The starting design is a 126-residue nanobody modelled against cytochrome oxidase assembly factor 4 from Saccharomyces cerevisiae. All structures and outcomes are computed predictions; no binding was measured.

Target: MSETGETSEYYKQALEEYKEVQEDEDPDVWDTRISKTGCYVENLALQLCHAETGDWRQCFNEMALFRKCWEKNGNRERVSTVDVDGTTSKDSEKKK

Starting design: EVQLVESGGGLVQPGGSLRLSCAASGRLSSLNMIAWYRQAPGKGRELVAGIYRRVLTKYADSVKGRFTISRDNAKNTLYLQMNSLRPEDTAVYYCAARPLSYGGGSLSNENDYDYWGQGTLVTVSS

Structure prediction before any mutation:
């Protein structure tokens, strides 16, 4: 779980929260949906960073961890289509 | 849809203690963040202490070491234990919350809280 383990305190905090979520018999819809992505901890770490700092620019490490996890788990919903097809991906996004 | 009701405010001498309570109409586990804010006369509202989900706690620098935020999920109640009170702690104290379904939010941004209680007055004076 910490294979790409940066020293982010938010990642460590998110890991502890995830352990409790896994034990919860009545999970929220958001927790259930995000858990299915395989990136719950990385997503939460990013949210914790923003919750505390109020500034996404202080959260680049957490953003990088999340993006790496997202790609690793095959979650293509947010894939930048610029690199994926190398063509008019931006127009394709808008047509969806 | 979450109702928050504060209690426990009152008059206390400098150096004294009070414990504030915030009763929530729903489960605390359904909140993305819940916090105590305060507003002193002539000032804006400021974060006193807040909890994001279950693990992130933030305190205003002016209250660190003196105030402790806690919650009792079985009673759906948020607490603020205030020790070593000073005259500058005089304010109306508010409980505020953001639903888990909205996600996100910043603890110190009052505009990220969707539900607010009516407030309870704390006066620290001899």
């Amino acid at each position: 779980m910490s294979e790409t383990g940066e020293t982010s305190e938010y990642y460590k905090q998110a890991l502890e929260e995830y352990k409790e979520v896994q034990e919860d018999e009545d999970p929220d819809v958001w927790d259930t949906r995000i858990s299915k992505t395989g990136c719950y901890v990385e997503n939460l770490a990013l949210q914790l960073c923003h919750a505390e700092t109020g500034d996404w620019r202080q959260c680049f490490n957490e953003m990088a961890l999340f993006r790496k996890c997202w790609e690793k788990n095959g979650n293509r919903e947010r894939v930048s289509t610029v690199d994926v097809d190398g063509t008019t991906s931006k127009d394709s996004e808008k047509k969806k | 849809e979450v109702q928050l009701v504060e209690s426990g405010g009152g008059l206390v001498q400098p150096g004294g203690s009070l414990r504030l309570s915030c009763a929530a109409s729903g489960r605390l586990s359904s909140l993305n963040m819940i916090a105590w804010y305060r507003q002193a006369p002539g000032k804006g509202r400021e974060l006193v202490a807040g909890i994001y989900r279950r693990v992130l706690t933030k305190y205003a620098d002016s209250v660190k070491g003196r105030f402790t935020i806690s919650r009792d999920n079985a009673k759906n109640t948020l607490y603020l234990q205030m020790n070593s009170l000073r005259p500058e702690d005089t304010a109306v104290y508010y409980c505020a919350a953001r639903p888990l379904s909205y996600g996100g939010g910043s603890l110190s941004n009052e505009n990220d809280y969707d539900y607010w209680g009516q407030g309870t007055l704390v006066t620290v004076s001899s």

Numbering is sequential along each chain. The binder sits mainly on its CDR2 loop. Its Tyr52, Leu56 and Lys58 cover the target's helical stretch from Gln47 to Glu52, while its Arg53, Arg54 and Val55 face an acidic surface including Glu17, Glu20 and Asp31. In CDR3, Leu100 rests on target Asp28, and Leu107 forms a backbone-to-backbone hydrogen bond with target Ala51.

## Variant 1

Y52W, R54L and G105D replace a tyrosine on target Gln47, Leu48 and Ala51, an arginine paired with Glu20, and a glycine grazing His50 and Ala51. For binding, the combination is predicted to be harmful. No reliable pose emerges, so contacts cannot identify the cause.

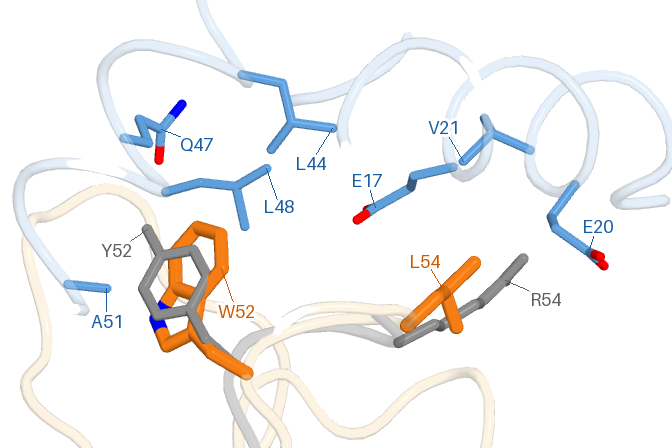
Y52W and R54L, with old side chains gray, new ones orange, and target residues including Glu20 and Gln47 blue. Throughout, dashed lines are the polar contacts of just the one model drawn; the text goes by what most predictions agree on, which may be fewer bonds.

## Variant 2

N32M replaces a CDR1 residue with no lasting contact, and S106N a CDR3 residue brushing target His50, Ala51 and Gly54. With both, the complex is expected to be more stable, and this variant becomes the incumbent. Met32 lies against target Trp30, while Asn106 remains peripheral. A flexible nonpolar chain on the indole ring plausibly helps, although neither mutation is isolated.

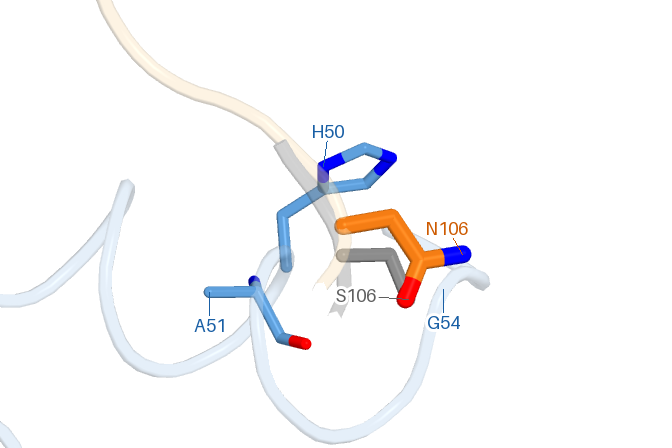
S106N beside target His50, Ala51 and Gly54.

## Variant 3

L56V shortens a side chain on target Leu48 and Glu52, and G103Y replaces a noncontacting CDR3 glycine. They leave the nanobody a weaker predicted binder than the incumbent. Val56 keeps target Leu48 but trades Glu52 for Gln13, and Tyr103 finds no partner. Valine may be too short to span this helix face.

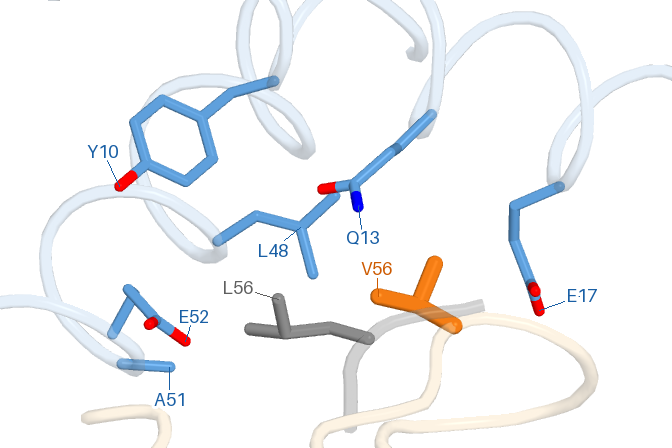
L56V among target Gln13, Leu48 and Glu52.

## Variant 4

V55F alters the contact with target Gln13 and Glu17, and L56N that with Leu48 and Glu52. The pair weakens modelled binding. Phe55 lies on target Glu16, Glu17 and Glu20, while Asn56 hydrogen-bonds to Gln13 and leaves Glu52. A ring among carboxylates and an amide against target Leu48 may both be poor matches.

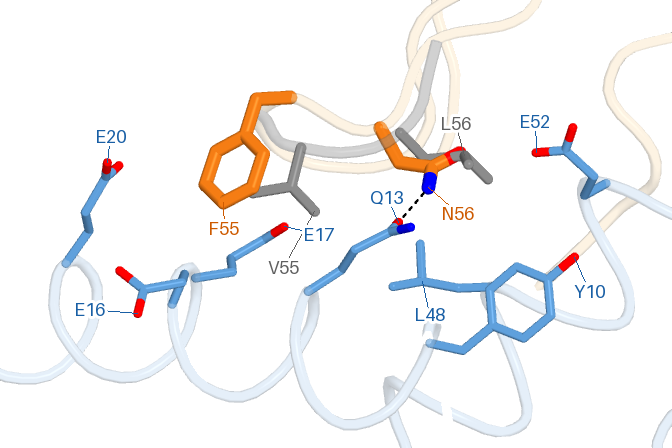
V55F and L56N with target Gln13, Glu17 and Leu48.

## Variant 5

Y52T removes the ring on target Gln47, Leu48 and Ala51, R54H replaces the partner of Glu17 and Glu20, and R98Y changes a noncontacting CDR3 residue. The computed effect on binding, judged against the incumbent, is a reduction. The binder shifts, Thr52 retains only target Leu48, and His54 makes hydrogen bonds in place of salt bridges. Lost surface and charge may both contribute.

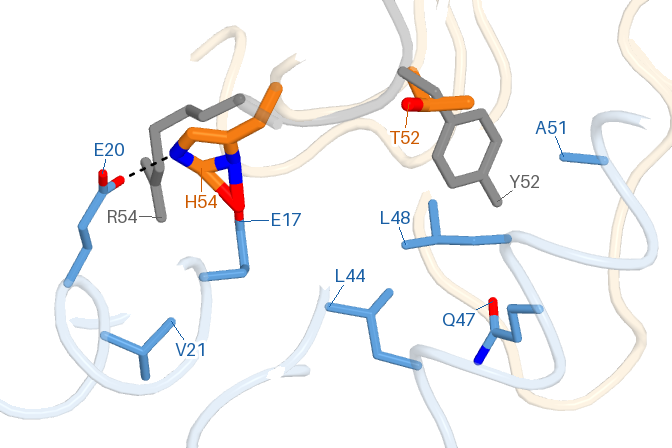
R54H and Y52T with target Glu17, Glu20 and Leu48.

## Variant 6

M32Y changes the residue on target Trp30, R53K the partner of Glu17 and Asp31, and Y102E a noncontacting CDR3 residue. The variant is predicted to bind slightly less avidly than the incumbent. Tyr32 keeps target Trp30, but Lys53 pairs only with Asp31, and binder Tyr52 releases Gln47. Retaining the positive charge at 53 may limit the damage.

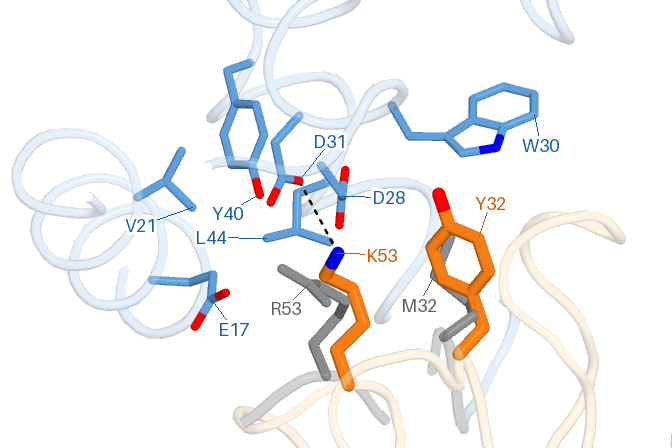
R53K and M32Y near target Glu17, Trp30 and Asp31.

## Variant 7

M32I puts a branched chain where methionine meets target Trp30, and G105L enlarges a glycine skimming His50 and Ala51. For modelled binding, the pair is harmful. Ile32 loses its contact, and in a shifted pose Leu105 lies on target Gln47 and Leu48. Binder Tyr52 leaves Gln47, suggesting competition for that surface.

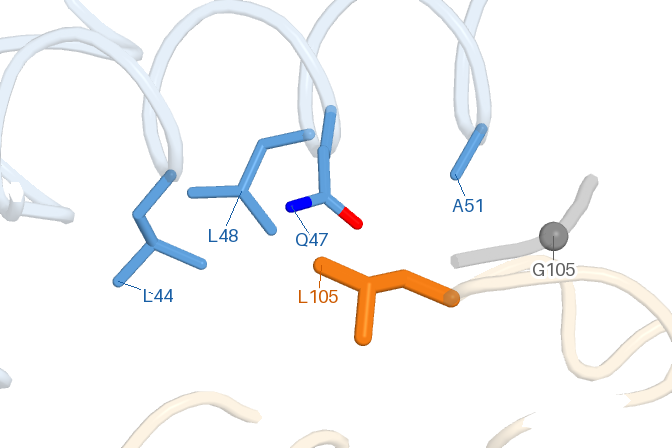
G105L beside target Gln47 and Leu48.

## Variant 8

Y102V replaces a CDR3 tyrosine with no persistent target contact. With it, the complex is expected to be about as stable as before, and the incumbent stays. Val102 touches target Ser92, while binder Arg27 loses its salt bridge to target Asp26. These changes may be minor or may cancel.

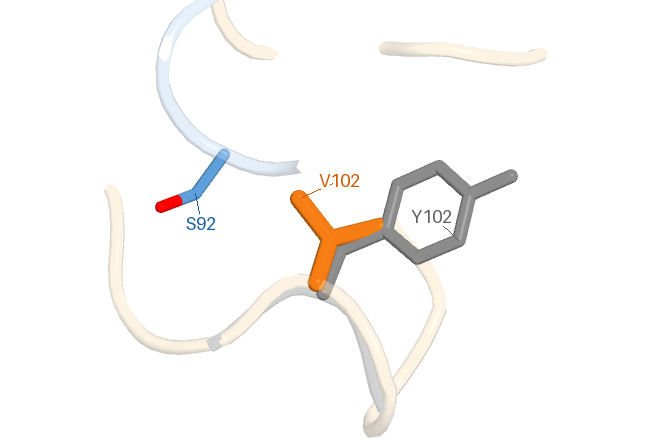
Y102V near target Ser92, with the old binder laid onto the new pose.

## Variant 9

R53G removes the side chain bridging target Glu17 and Asp31, G103Y enlarges a noncontacting glycine, and N106S restores serine near His50, Ala51 and Gly54. The result is a weaker predicted binder. The pose moves, and Tyr103 hydrogen-bonds to target Thr32 and the backbone of Arg33 and Ile34. These gains apparently cannot offset losses that include both Arg53 salt bridges.

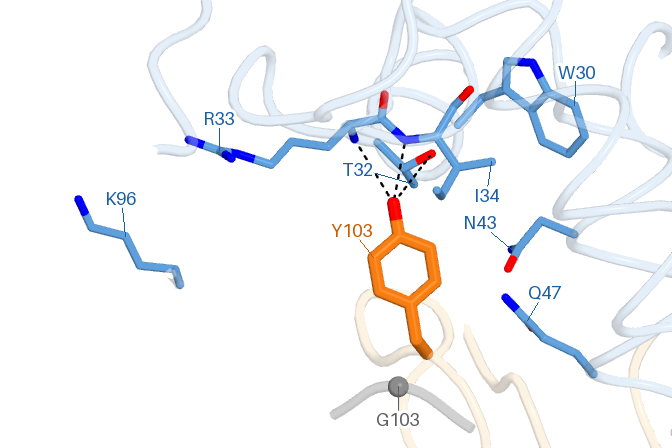
G103Y with target Thr32, Arg33 and Ile34.

## Variant 10

I34L changes a CDR1 residue that makes no regular contact with the target. It improves predicted binding and is carried forward. Leu34 also stays off the target, so contacts do not explain the gain; altered packing within the nanobody is one possibility.

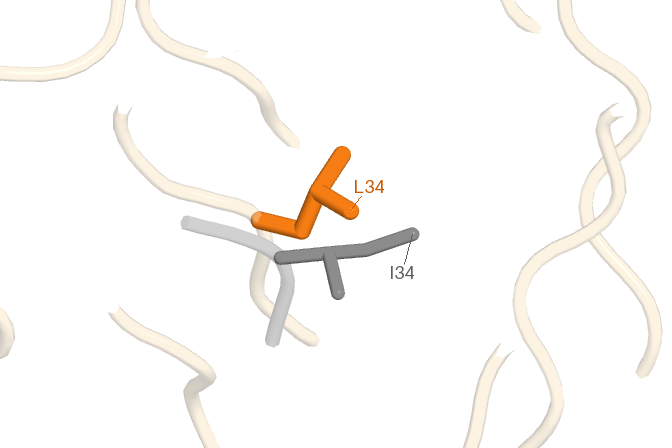
I34L, with no target residue close enough to draw.

## Variant 11

R98Q, P99S and Y102S place neutral polar residues at three noncontacting CDR3 positions. Their computed effect on binding is an improvement over the incumbent, and all three are kept. None engages the target. An effect on loop shape is conceivable, but the individual contributions are unresolved.

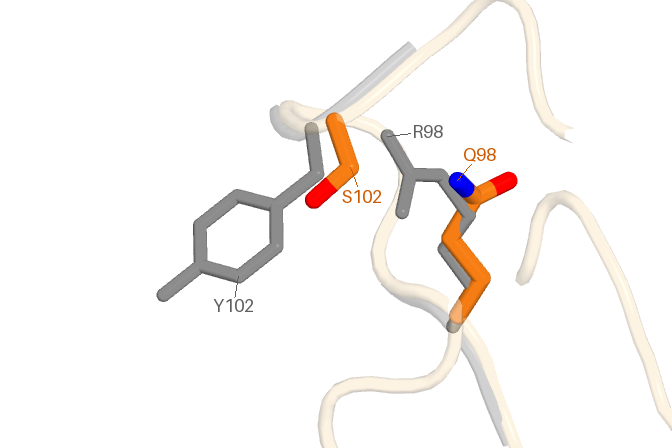
Y102S and R98Q, with no target residue within drawing range.

## Variant 12

M32Y and L100H change two residues on target Trp30, the latter also touching Asp28, while N106W changes one now resting on Gly54. The variant is expected to bind less avidly than the incumbent. Tyr32 and His100 both retain target Trp30, and Trp106 adds Thr53 and a hydrogen bond to the Glu52 backbone. Binder Arg27 and Arg53 lose salt bridges to target Asp26 and Asp28, which may outweigh the gains, although Arg53 picks up Glu17.

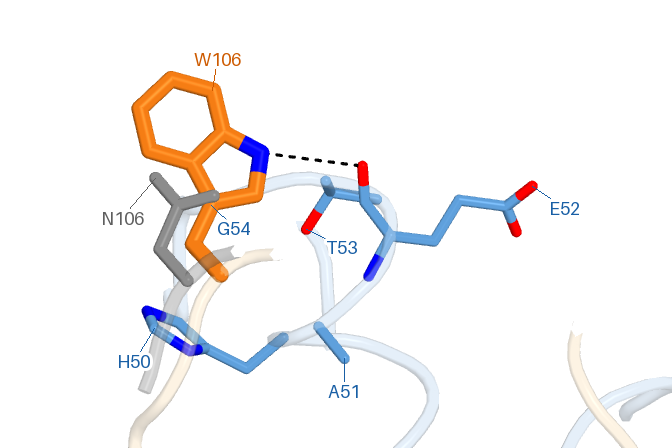
N106W beside target Glu52, Thr53 and Gly54.

## Variant 13

G103P stiffens CDR3 at a position without a steady partner. For predicted binding it is inconsequential, and it is not kept. Pro103 grazes target Gln47, and the neighbouring binder glycines gain backbone hydrogen bonds. Lost packing against target Leu44 and Trp30 may offset these.

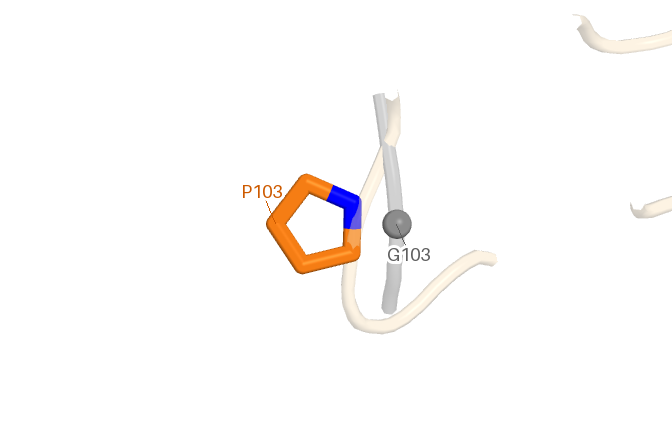
G103P, with no target residue near enough to show.

## Variant 14

M32F changes the residue on target Trp30, K58N the one bonded to the Glu52 backbone, and L107G the one holding Ala51. With all three, the complex is predicted to be far less stable. No dependable pose is found. Disturbing three attachment points together may be the cause, but none can be singled out.

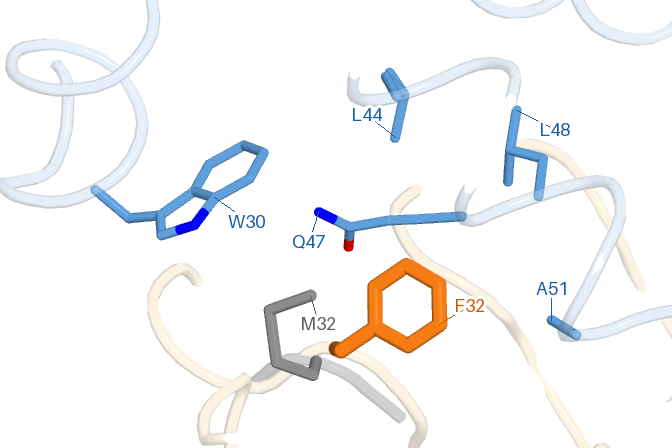
M32F with target Trp30, Leu44 and Gln47.

## Variant 15

M32R introduces charge at the contact with target Trp30, and N106S shortens the residue on Gly54. They leave a far weaker predicted binder. Arg32 abandons target Trp30 and only brushes Gln47, while Ser106 hydrogen-bonds to the Ala51 backbone. Lost nonpolar packing is a plausible cause, though the mutations are not separated.

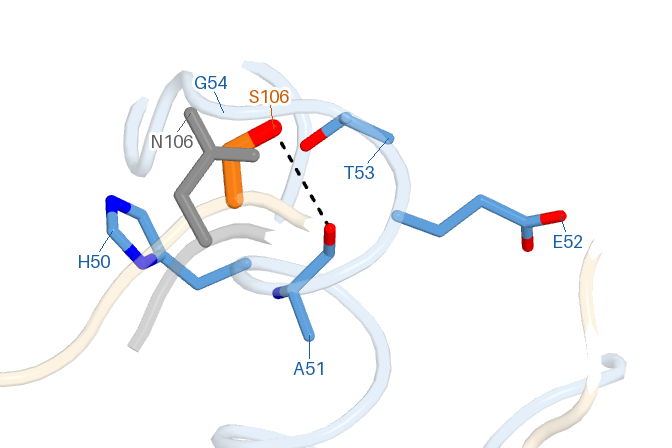
N106S near target Ala51 and Gly54.

## Variant 16

L56K places a charge where leucine lies on target Leu48 and Glu52. It greatly weakens modelled binding, and the binder can no longer be placed with confidence. Despite the nearby glutamate, this site appears to need nonpolar packing, consistent with the earlier variants carrying shorter valine or polar asparagine.

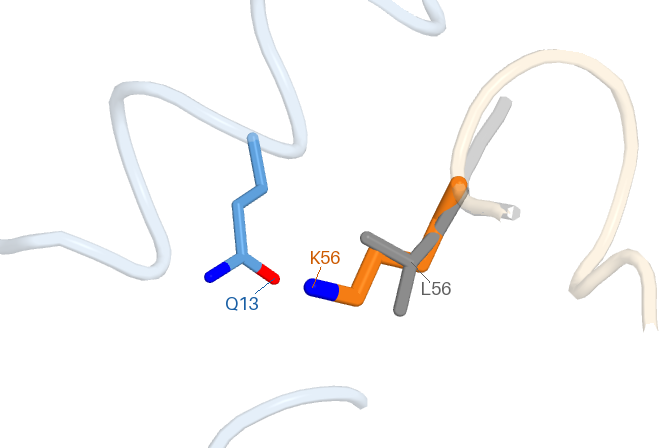
L56K near target Gln13, with the old binder laid onto the new pose.

## Variant 17

N106Y and L107Y replace the residues on target Gly54 and Ala51. The computed effect on binding is a large reduction. Both tyrosines keep those contacts and add target Glu52, but binder Arg54 trades target Asp28 for Asp24, and binder Arg27 loses Asp26. The bulky rings may disturb the wider fit, although contacts do not explain so large a loss.

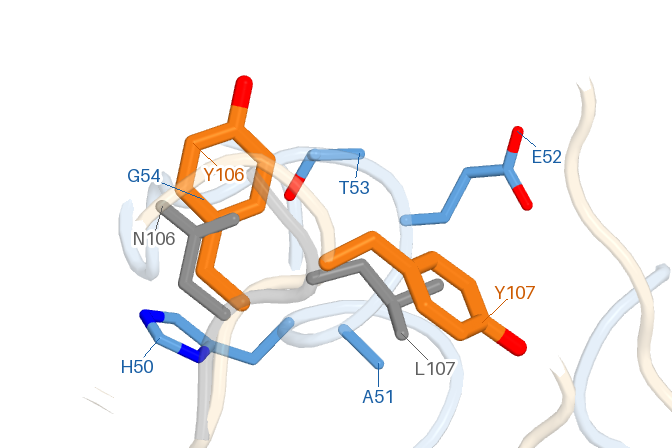
N106Y and L107Y along target His50 to Gly54.

## Variant 18

R54I replaces an arginine now bridging target Glu17, Asp28 and Asp31, and V55Q a valine on Gln13, Glu17 and Leu48. The variant is expected to bind far less avidly than the incumbent. Its placement is uncertain, but removing positive charge from an acidic cluster is a likely contributor.

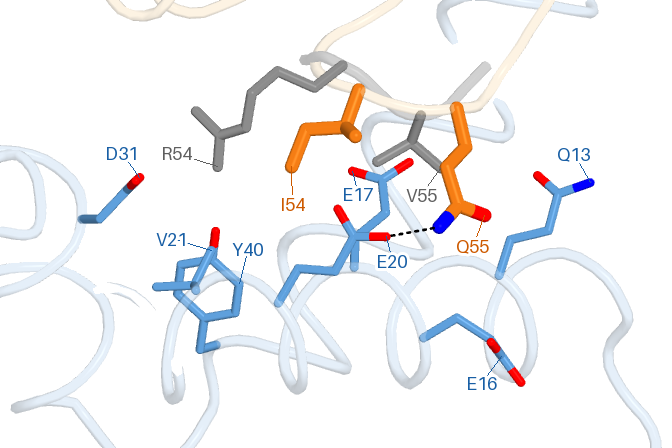
V55Q and R54I with target Gln13, Glu17 and Asp31.

## Final design

The best design is variant 11, carrying N32M, I34L, R98Q, P99S, Y102S and S106N. Its predicted binding is far better than that of the starting design, and its interface is modelled with moderate confidence.

Final sequence: EVQLVESGGGLVQPGGSLRLSCAASGRLSSLMMLAWYRQAPGKGRELVAGIYRRVLTKYADSVKGRFTISRDNAKNTLYLQMNSLRPEDTAVYYCAAQSLSSGGGNLSNENDYDYWGQGTLVTVSS

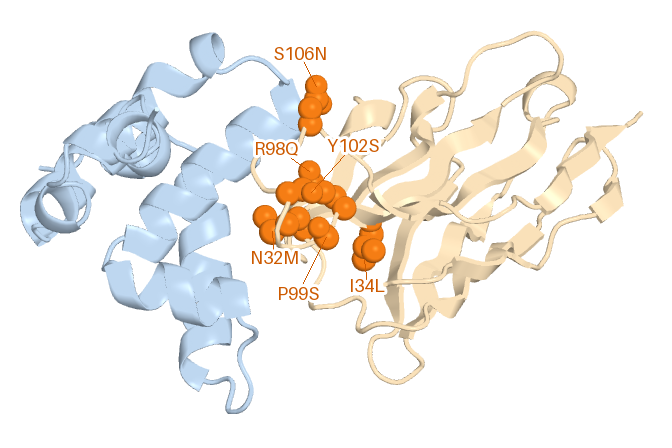
The final complex, with the target pale blue, the binder pale orange, and side chains differing from the start as orange spheres.

The predictions favor a CDR2 that combines positive charge with nonpolar packing. Binder Arg53 and Arg54 engage target Glu17, Asp28 and Asp31, while binder Tyr52, Val55 and Leu56 surround target Leu48, and binder Lys58 bonds to the Glu52 backbone. Outside CDR2, they favor nonpolar Met32 and Leu100 on target Trp30, modestly sized Asn106 on target Gly54, and Leu107 on target Ala51. Away from the interface, binder Leu34 and the combination of Gln98, Ser99 and Ser102 help for reasons the contacts do not reveal.

The clearest thing to avoid is lysine at binder position 56. On the evidence of combined mutations only, the predictions also disfavor replacing either CDR2 arginine or Tyr52, placing arginine at 32, and adding bulky side chains at 105 to 107, even when these make new contacts.